Researcher: The target is a KaiC-like domain-containing protein from Candidatus Woesearchaeota archaeon.

Target sequence: MEEHLRKKIEEVPKKGVILFICSPDRYNETRNFILKIWTETFSKRGIYLSLNRPYENLIQNFSQSKIDHSQLFFLDNVSRSESDVDNCYFLGSDLKKLHLSLCSSVKEKSPDFMLMDSLNDLFLEDENRAKKLLEEYIKKAKVNEINGLILLIKEPIIDEIIDVHKQDIDNVVEVY

Starting minibinder: SRRRRERKLELARLIFQRVASRLRAYRREHPNPNSPQSRLERRELVRWMDRMLRRAAELLAAA

The predicted pose of the binder on its target:
């Protein structure tokens, strides 16, 4: 089972916009395989946009799961902080600041990929802001030729988001 | 319309389910709730829960 999932993710082209849709019980495993494959197997450098988890908790989790996060720069949309740290900008749920920080980090870090994790809760909180963020994320990936990864948990409410952006998504990987 | 009212009620229901699910996940992942990491995640969870519950109240009021 794990080797099937790993191989399925490993075979995905490392270019374009890729949508990963997973069941809730497969979310952590899917995220971890994405990161291990992109950073370790293919030696890619990335930007991790965290919409739901603080940077410090992600780092602890990745260390415990033996995920090498040294190749990642983090955009933490959860935590509030007056000062950034070496590998993280703290955005405090400010979408205007998120847009500016995404633009600047793409230019400064020249990443091979980006990962948006995950839009589900923001969509419930503010559907229009979630749609706008996704649109801007996809545009940034395409304009800068960055491998744009999108991780979503499968539920009926996100089907509309998928349908609207279907033409802009190059690959869909379903993990149920 | 009836369809729009029903959608607002469904969204509110989903929000309550998501809040409950996140709280259960937090308790499962943090058996010692007093560690620095557990306290940080709880603080941010409480802020998120407040925003989500305000959103649900808005949906219910408009339904």
């Amino acid at each position: 089972m794990e080797e099937h999932l790993r191989k399925k993710i490993e075979e995905v082209p490392k270019k374009g916009v890729i949508l990963f849709i997973c069941s809730p019980d497969r979310y952590n495993e899917t995220r971890n395989f994405i990161l291990k494959i992109w950073t370790e197997t293919f030696s890619k450098r990335g930007i991790y946009l965290s919409l739901n988890r603080p940077y410090e908790n992600l780092i602890q989790n990745f260390s415990q799961s033996k995920i090498d996060h040294s190749q990642l720069f983090f955009l933490d949309n959860v935590s509030r902080s007056e000062s950034d740290v070496d590998n993280c900008y703290f955005l405090g749920s400010d979408l205007k600041k998120l847009h500016l920080s995404l633009c600047s980090s793409v230019k400064e870090k020249s990443p091979d990929f980006m990962l948006m994790d995950s839009l589900n809760d923001l969509f419930l909180e503010d559907e229009n802001r979630a749609k706008k963020l996704l649109e801007e994320y996809i545009k940034k990936a395409k304009v800068n030729e960055i491998n744009g990864l999108i991780l979503l948990i499968k539920e009926p409410i996100i089907d509309e988001i998928i349908d609207v952006h279907k033409q802009d998504i190059d690959n869909v990987v379903e993990v149920y | 319309s009836r369809r729009r009212r029903e959608r607002k009620l469904e969204l509110a229901r989903l929000i309550f389910q998501r809040v409950a699910s996140r709280l259960r996940a937090y308790r499962r992942e943090h058996p010692n709730p007093n560690s620095p990491q557990s306290r940080l995640e709880r603080r941010e969870l409480v802020r998120w829960m407040d925003r989500m519950l305000r959103r649900a109240a808005e949906l219910l009021a408009a339904a």

Modeller: Every structure and outcome here is a computed prediction, with no laboratory measurement behind it.

Researcher: The first variant makes the binder swaps L14I, R18Y and E41K. In helix 1, L14 and R18 lie against target L124, and R18 forms salt bridges to target D121 and E155. In helix 2, E41 pairs with target R53 and hydrogen-bonds to N57. Does predicted recognition improve?

Modeller: No, it worsens sharply, and the binder has no reliable placement. Tyrosine removes a positive charge between two acids, while lysine probably repels target R53. The starting design remains the template, our best so far.

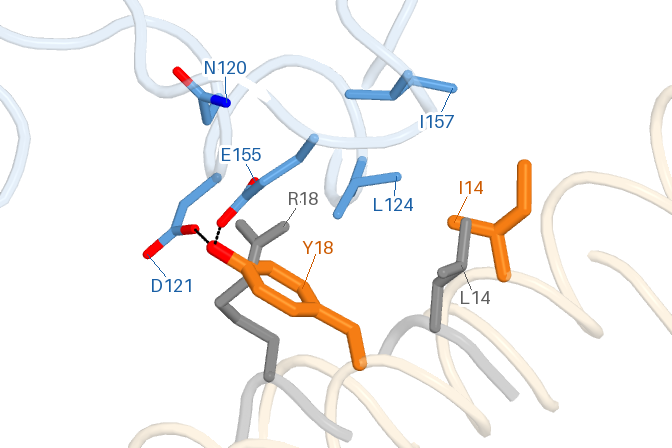
R18Y and L14I near target D121, L124 and E155, with old side chains gray, new ones orange and target residues blue. Dashes in these pictures mark polar contacts in a single prediction; the discussion ignores those that don't recur across predictions.

Researcher: E29N and R51E replace the salt-bridge partners of target R53 and E125, respectively. Does this variant outperform the template?

Modeller: It is predicted to underperform badly, with no dependable pose. Both charge pairs are removed, and E51 would put an acid beside target E125.

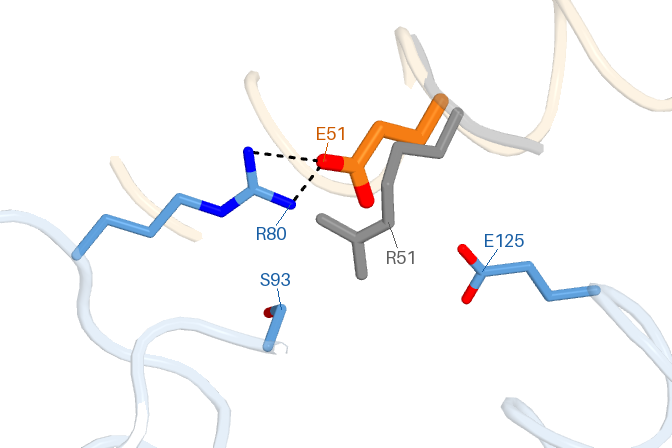
R51E with target R80, S93 and E125.

Researcher: R7K and R51D change the arginines paired with target E127 and E125. Better, worse or the same?

Modeller: Worse in the prediction, and the pose is uncertain. Lysine keeps its charge, so the reversal at 51 is the likelier cause.

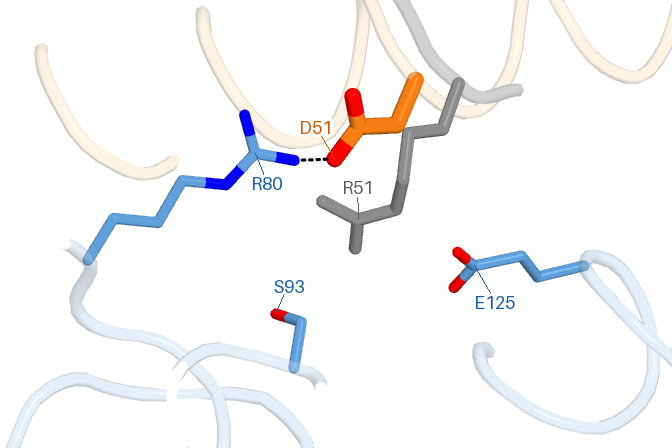
R51D with target R80, S93 and E125.

Researcher: Verdict on R22H, E29D and L40N? R22 pairs with target D121, E29 with R53, and L40 grazes P54 and E56.

Modeller: Predicted to be beneficial, so this becomes the template. H22 hydrogen-bonds to target D121, while D29 and N40 make no lasting contact. A compact hydrogen-bond donor may suit that spot, but the contacts don't clearly explain the gain.

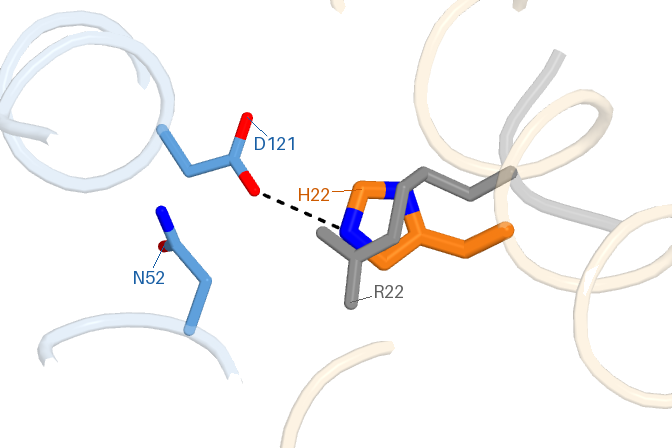
R22H with target N52 and D121.

Researcher: In this template, E41 rests on target P54 and E44 on the V78–R80 loop, while R51 meets E125 and S93, close to R80. Do E41R, E44I and R51K improve recognition?

Modeller: No, predicted recognition falls steeply. I44 packs against target P54 and V78, and K51 keeps the E125 salt bridge but loses the S93 hydrogen bond. R41 sits near target R53, and that repulsion may outweigh the packing.

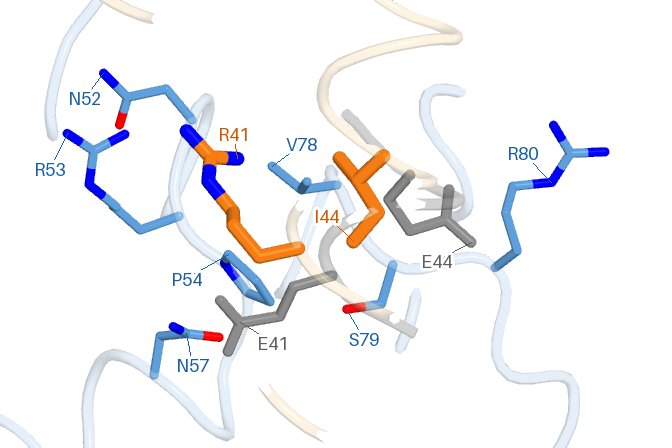
E44I and E41R with target R53, P54 and V78.

Researcher: Do E41H and R51M, at those same contacts with target P54 and E125, beat the template?

Modeller: They fall far short in the prediction, without a trustworthy pose. Methionine keeps much of arginine's length but cannot form a salt bridge, which may contribute.

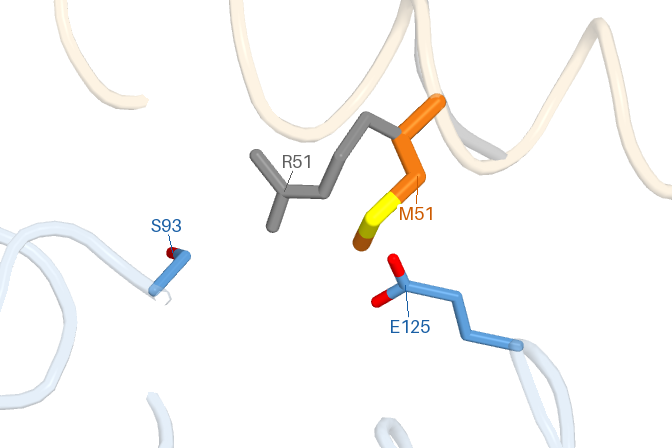
R51M overlaid on the template's pose, with target S93 and E125.

Researcher: Next come E44D, R51H and M52H. E44 touches the target's V78–R80 loop, R51 pairs with E125, and M52 covers L124 and E125. How do they compare?

Modeller: Much worse by prediction, with no clear placement. The histidines probably give up both a charge pair and flexible nonpolar packing around target E125.

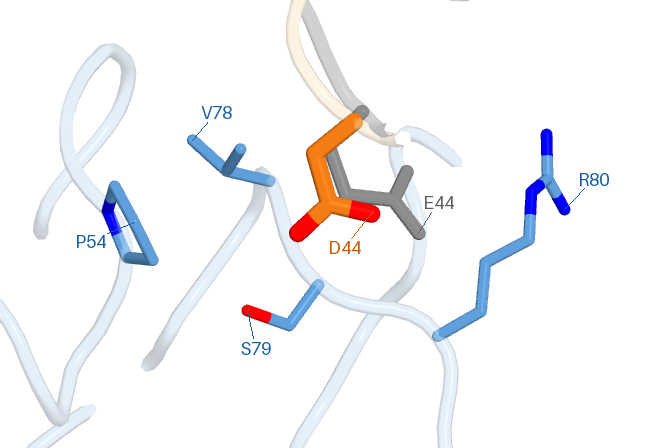
E44D overlaid on the template's pose, with target P54 and V78–R80.

Researcher: Verdict on N40L, E44N and W48T, all in helix 2? N40 has no stable partner, E44 lies on target V78–R80, and W48 on D121.

Modeller: Beneficial in the prediction, giving a new template with a shifted pose. The restored L40 packs against target E56, N57 and Q60, and its backbone hydrogen-bonds to N57. N44 bonds to the target's N52 backbone and rests on P54, while T48 only brushes N52 and D121. E41 regains its salt bridge to target R53. Shedding tryptophan's bulk may let the helix reseat, though no swap is isolated.

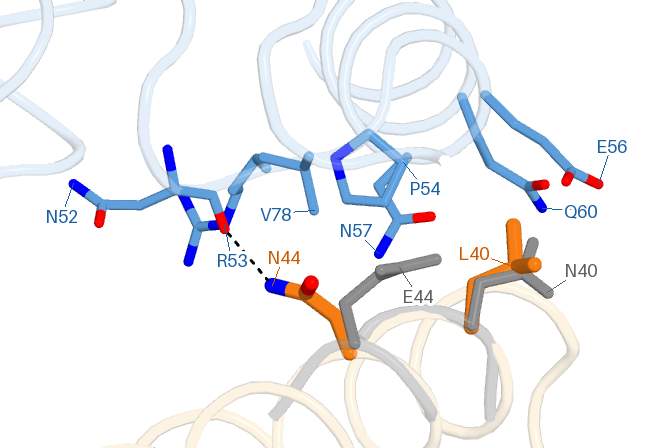
E44N and N40L with target N52, P54, E56, N57 and Q60, the old binder overlaid on the new pose.

Researcher: Q37 now touches target Q60 and Q64, N44 meets N52 and P54, and R47 lies on V78. Do Q37L, N44M and R47Q improve recognition?

Modeller: No, predicted recognition is essentially unaffected, and the template stays. L37 adds target N61, M44 trades its hydrogen bond for packing on R53 and P54, and Q47 loses contact. Gains and losses may cancel.

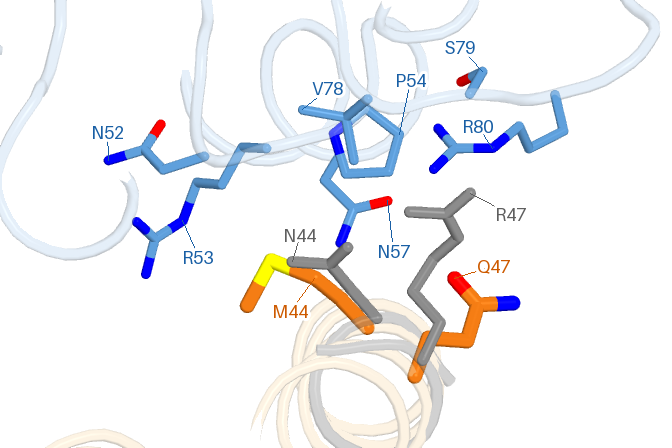
N44M and R47Q with target N52, R53, P54 and V78.

Researcher: L40I, E41L and N44D alter the residues facing target E56–Q60, R53 and N52. Does this variant outperform the template?

Modeller: No, it is predicted to do far worse. The pose moves, I40 disengages, L41 rests on target P54, and D44 merely skims V78–R80. Losing the R53 salt bridge and N52 hydrogen bond together probably loosens helix 2.

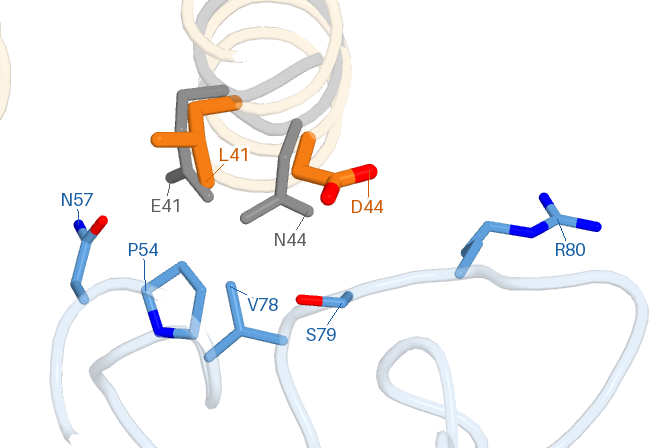
N44D and E41L with target P54, N57 and V78–R80, the old binder overlaid on the new pose.

Researcher: Consider R18I, Q37S and N44S. R18 engages target N120, D121, L124 and E155, Q37 touches Q60 and Q64, and N44 meets N52 and P54. Better, worse or the same?

Modeller: Far worse as modelled, with no reliable pose. Isoleucine cannot replace arginine's salt bridges, and the serines may be too short to reach their partners.

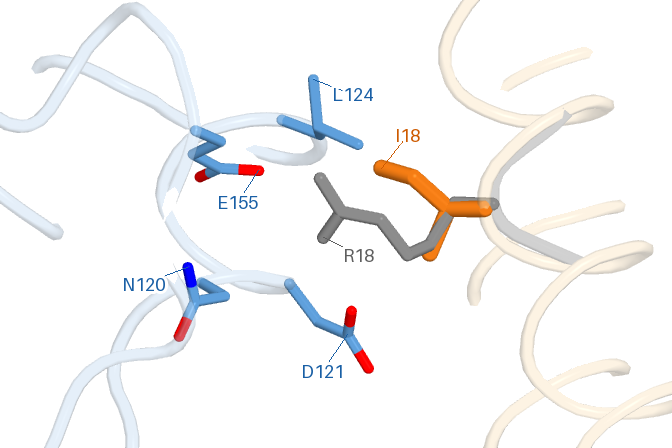
R18I overlaid on the template's pose, with target N120, D121, L124 and E155.

Researcher: Verdict on R28N, E41N and R43Y? R28 grazes target P24 and D25, E41 holds R53 and N57, and R43 pairs with E56.

Modeller: Predicted to be strongly detrimental. In a shifted pose, binder N28 has no steady partner, N41 keeps only the bond to target N57, and Y43 hydrogen-bonds to R80. Those bonds apparently cannot replace two salt bridges.

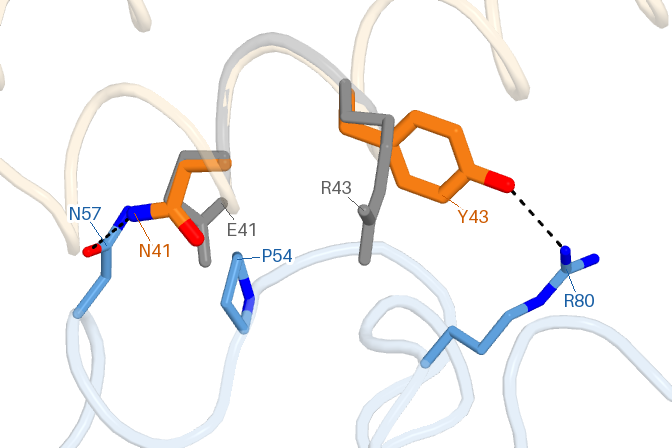
E41N and R43Y with target P54, N57 and R80, the old binder overlaid on the new pose.

Researcher: Do L14F, E41Q and R51M improve recognition? The old residues meet target L124, R53 with N57, and E125, respectively.

Modeller: No, predicted recognition drops sharply and the placement is uncertain. Glutamine keeps glutamate's shape without its charge, so two salt bridges are again removed. Phenylalanine may also crowd target L124.

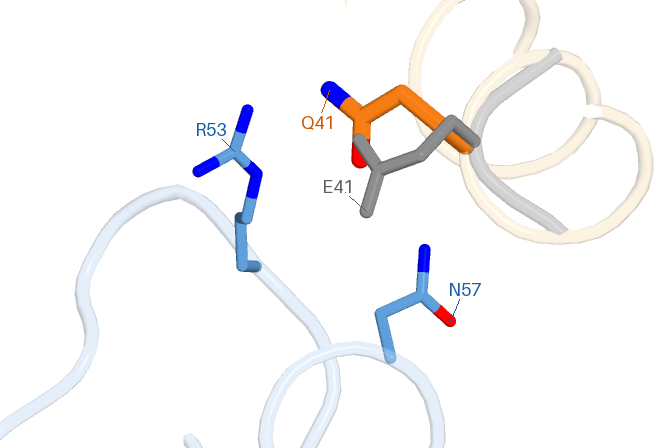
E41Q overlaid on the template's pose, with target R53 and N57.

Researcher: S21A and A25V change helix 1 residues with no regular target contact. Do they beat the template?

Modeller: No, predicted binding is worse. Neither new residue gains a partner. Elsewhere, R28 and D29 pick up target D25 and N28, but R18 and E41 lose hydrogen bonds to target N120 and N57. Any effect seems indirect, perhaps because valine suits a helix less than alanine does.

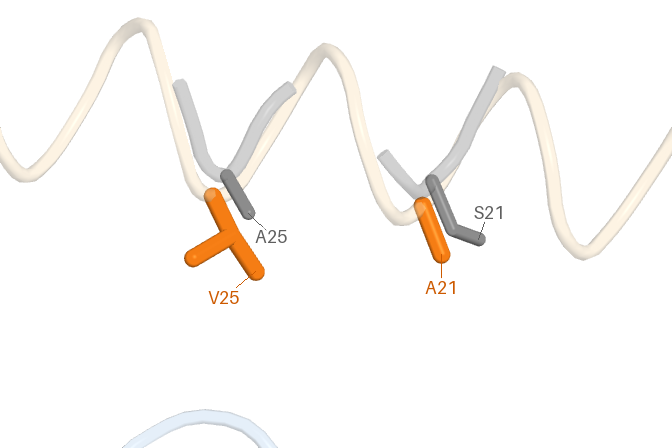
A25V and S21A, with no target residue close enough to draw.

Researcher: How do L14D, R18I and D29L compare? L14 lies on target L124, R18 bridges D121 and E155, and D29 brushes N28.

Modeller: Much worse in the prediction, without a credible pose. An acid beside target L124, together with the loss of arginine, probably mismatches this part greasy, part acidic patch.

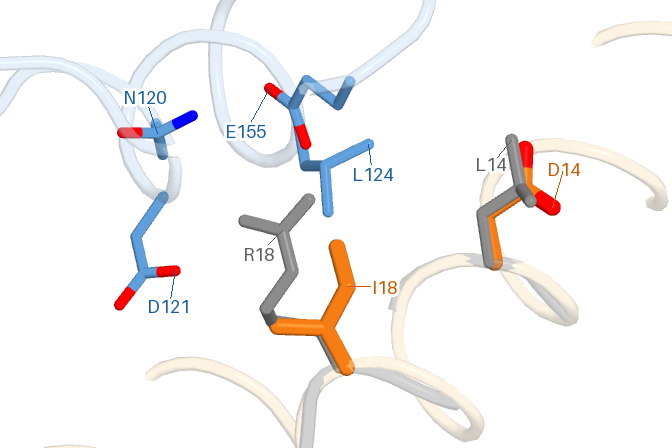
R18I and L14D overlaid on the template's pose, with target D121, L124 and E155.

Researcher: Verdict on E10W and Q37L? E10, in helix 1, has no consistent partner, and Q37 touches target Q60 and Q64.

Modeller: Predicted to be beneficial, and both enter the template. W10 packs against target I157 and E160, and L37 spans Q60, N61 and Q64. R7 also gains target E160, and L14 gains P156. Replacing an acid with a broad ring plausibly suits that patch, but the credit cannot be split, since Q37L's earlier neutral result also involved other swaps.

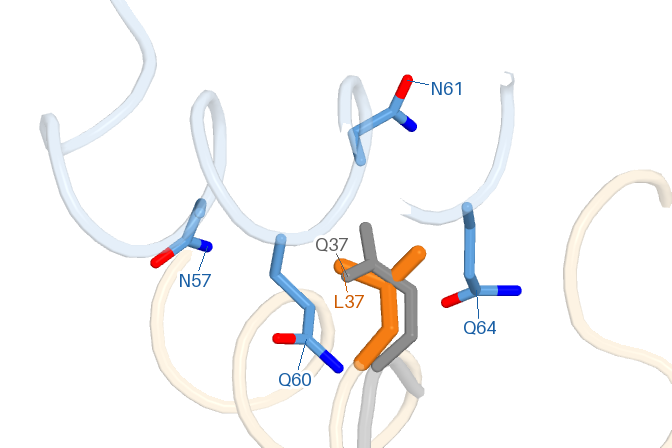
Q37L with target N57, Q60, N61 and Q64.

Researcher: Do R28N, L37F and N44D improve recognition? R28 now bonds to the target's P24 backbone and touches D25, L37 covers Q60, N61 and Q64, and N44 meets N52 and P54.

Modeller: No, it is predicted to worsen greatly. F37 keeps the same partners, but binder N28 disengages and D44 retains only target P54. Unlike asparagine, aspartate cannot donate a side-chain hydrogen bond, which may explain losing target N52.

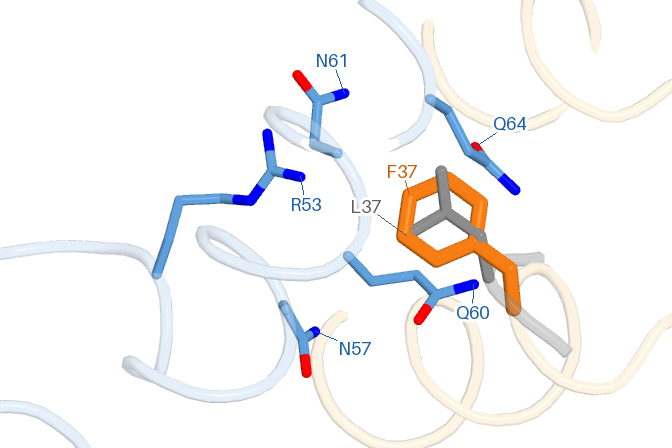
L37F with target N57, Q60, N61 and Q64.

Researcher: I15 rests on target L124, L37 on Q60, N61 and Q64, and L40 on E56 and Q60. Do I15R, L37F and L40Q outperform the template?

Modeller: No, the prediction puts them far behind. R15 keeps target L124 and pairs with E127, but the pose shifts, and R7 and L14 lose those same partners. F37 touches only target N57, and Q40 detaches. The new contacts seem to displace existing ones.

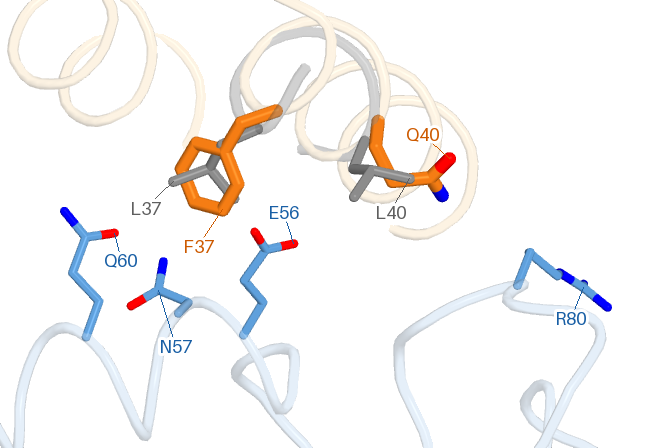
L37F and L40Q with target E56, N57 and Q60, the old binder overlaid on the new pose.

Researcher: L37T changes the leucine against target Q60, N61 and Q64, and R55E the arginine that packs on target E125 and bonds to its backbone. Better, worse or the same?

Modeller: Far worse by prediction, with no dependable pose. E55 probably repels target E125, and threonine offers less packing surface.

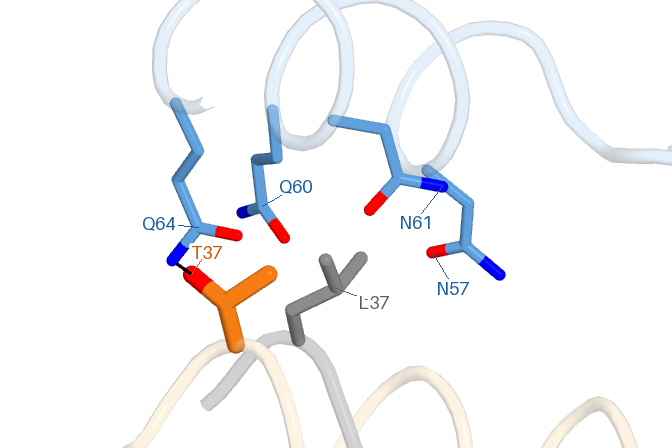
L37T with target N57, Q60, N61 and Q64.

Researcher: Which design is best overall?

Modeller: The template carrying E10W, R22H, E29D, Q37L, E44N and W48T. It is predicted to bind far better than the start, with a confidently modelled interface.

Final sequence: SRRRRERKLWLARLIFQRVASHLRAYRRDHPNPNSPLSRLERRNLVRTMDRMLRRAAELLAAA

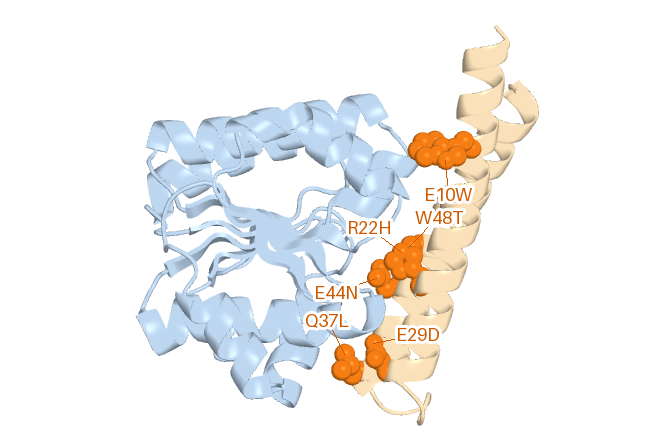
The final complex, with the target pale blue, the binder pale orange and side chains that differ from the start as orange spheres.

Researcher: What does this target want from a binder?

Modeller: The predictions favor arginines facing its acids: binder R7 at target E127 and E160, R18 at D121 and E155, and R51 and R55 at E125. They also favor nonpolar cover, with binder W10, L14 and I15 over target I157, P156 and L124, and M52 beside D121 and E125. Binder H22 adds a hydrogen bond to target D121.

Along helix 2, they favor leucines at 37 and 40 against the target's E56–Q64 helix, glutamate at 41 for target R53 and N57, and asparagine at 44 for the N52 backbone, though methionine there appears tolerable. Position 48 can be small.

They disfavor replacing binder L14, R18, E41 or R51, and placing acids at 51 or 55, aspartate at 44 or phenylalanine at 37. Every variant combines swaps, so these preferences are inferred from patterns rather than isolated effects.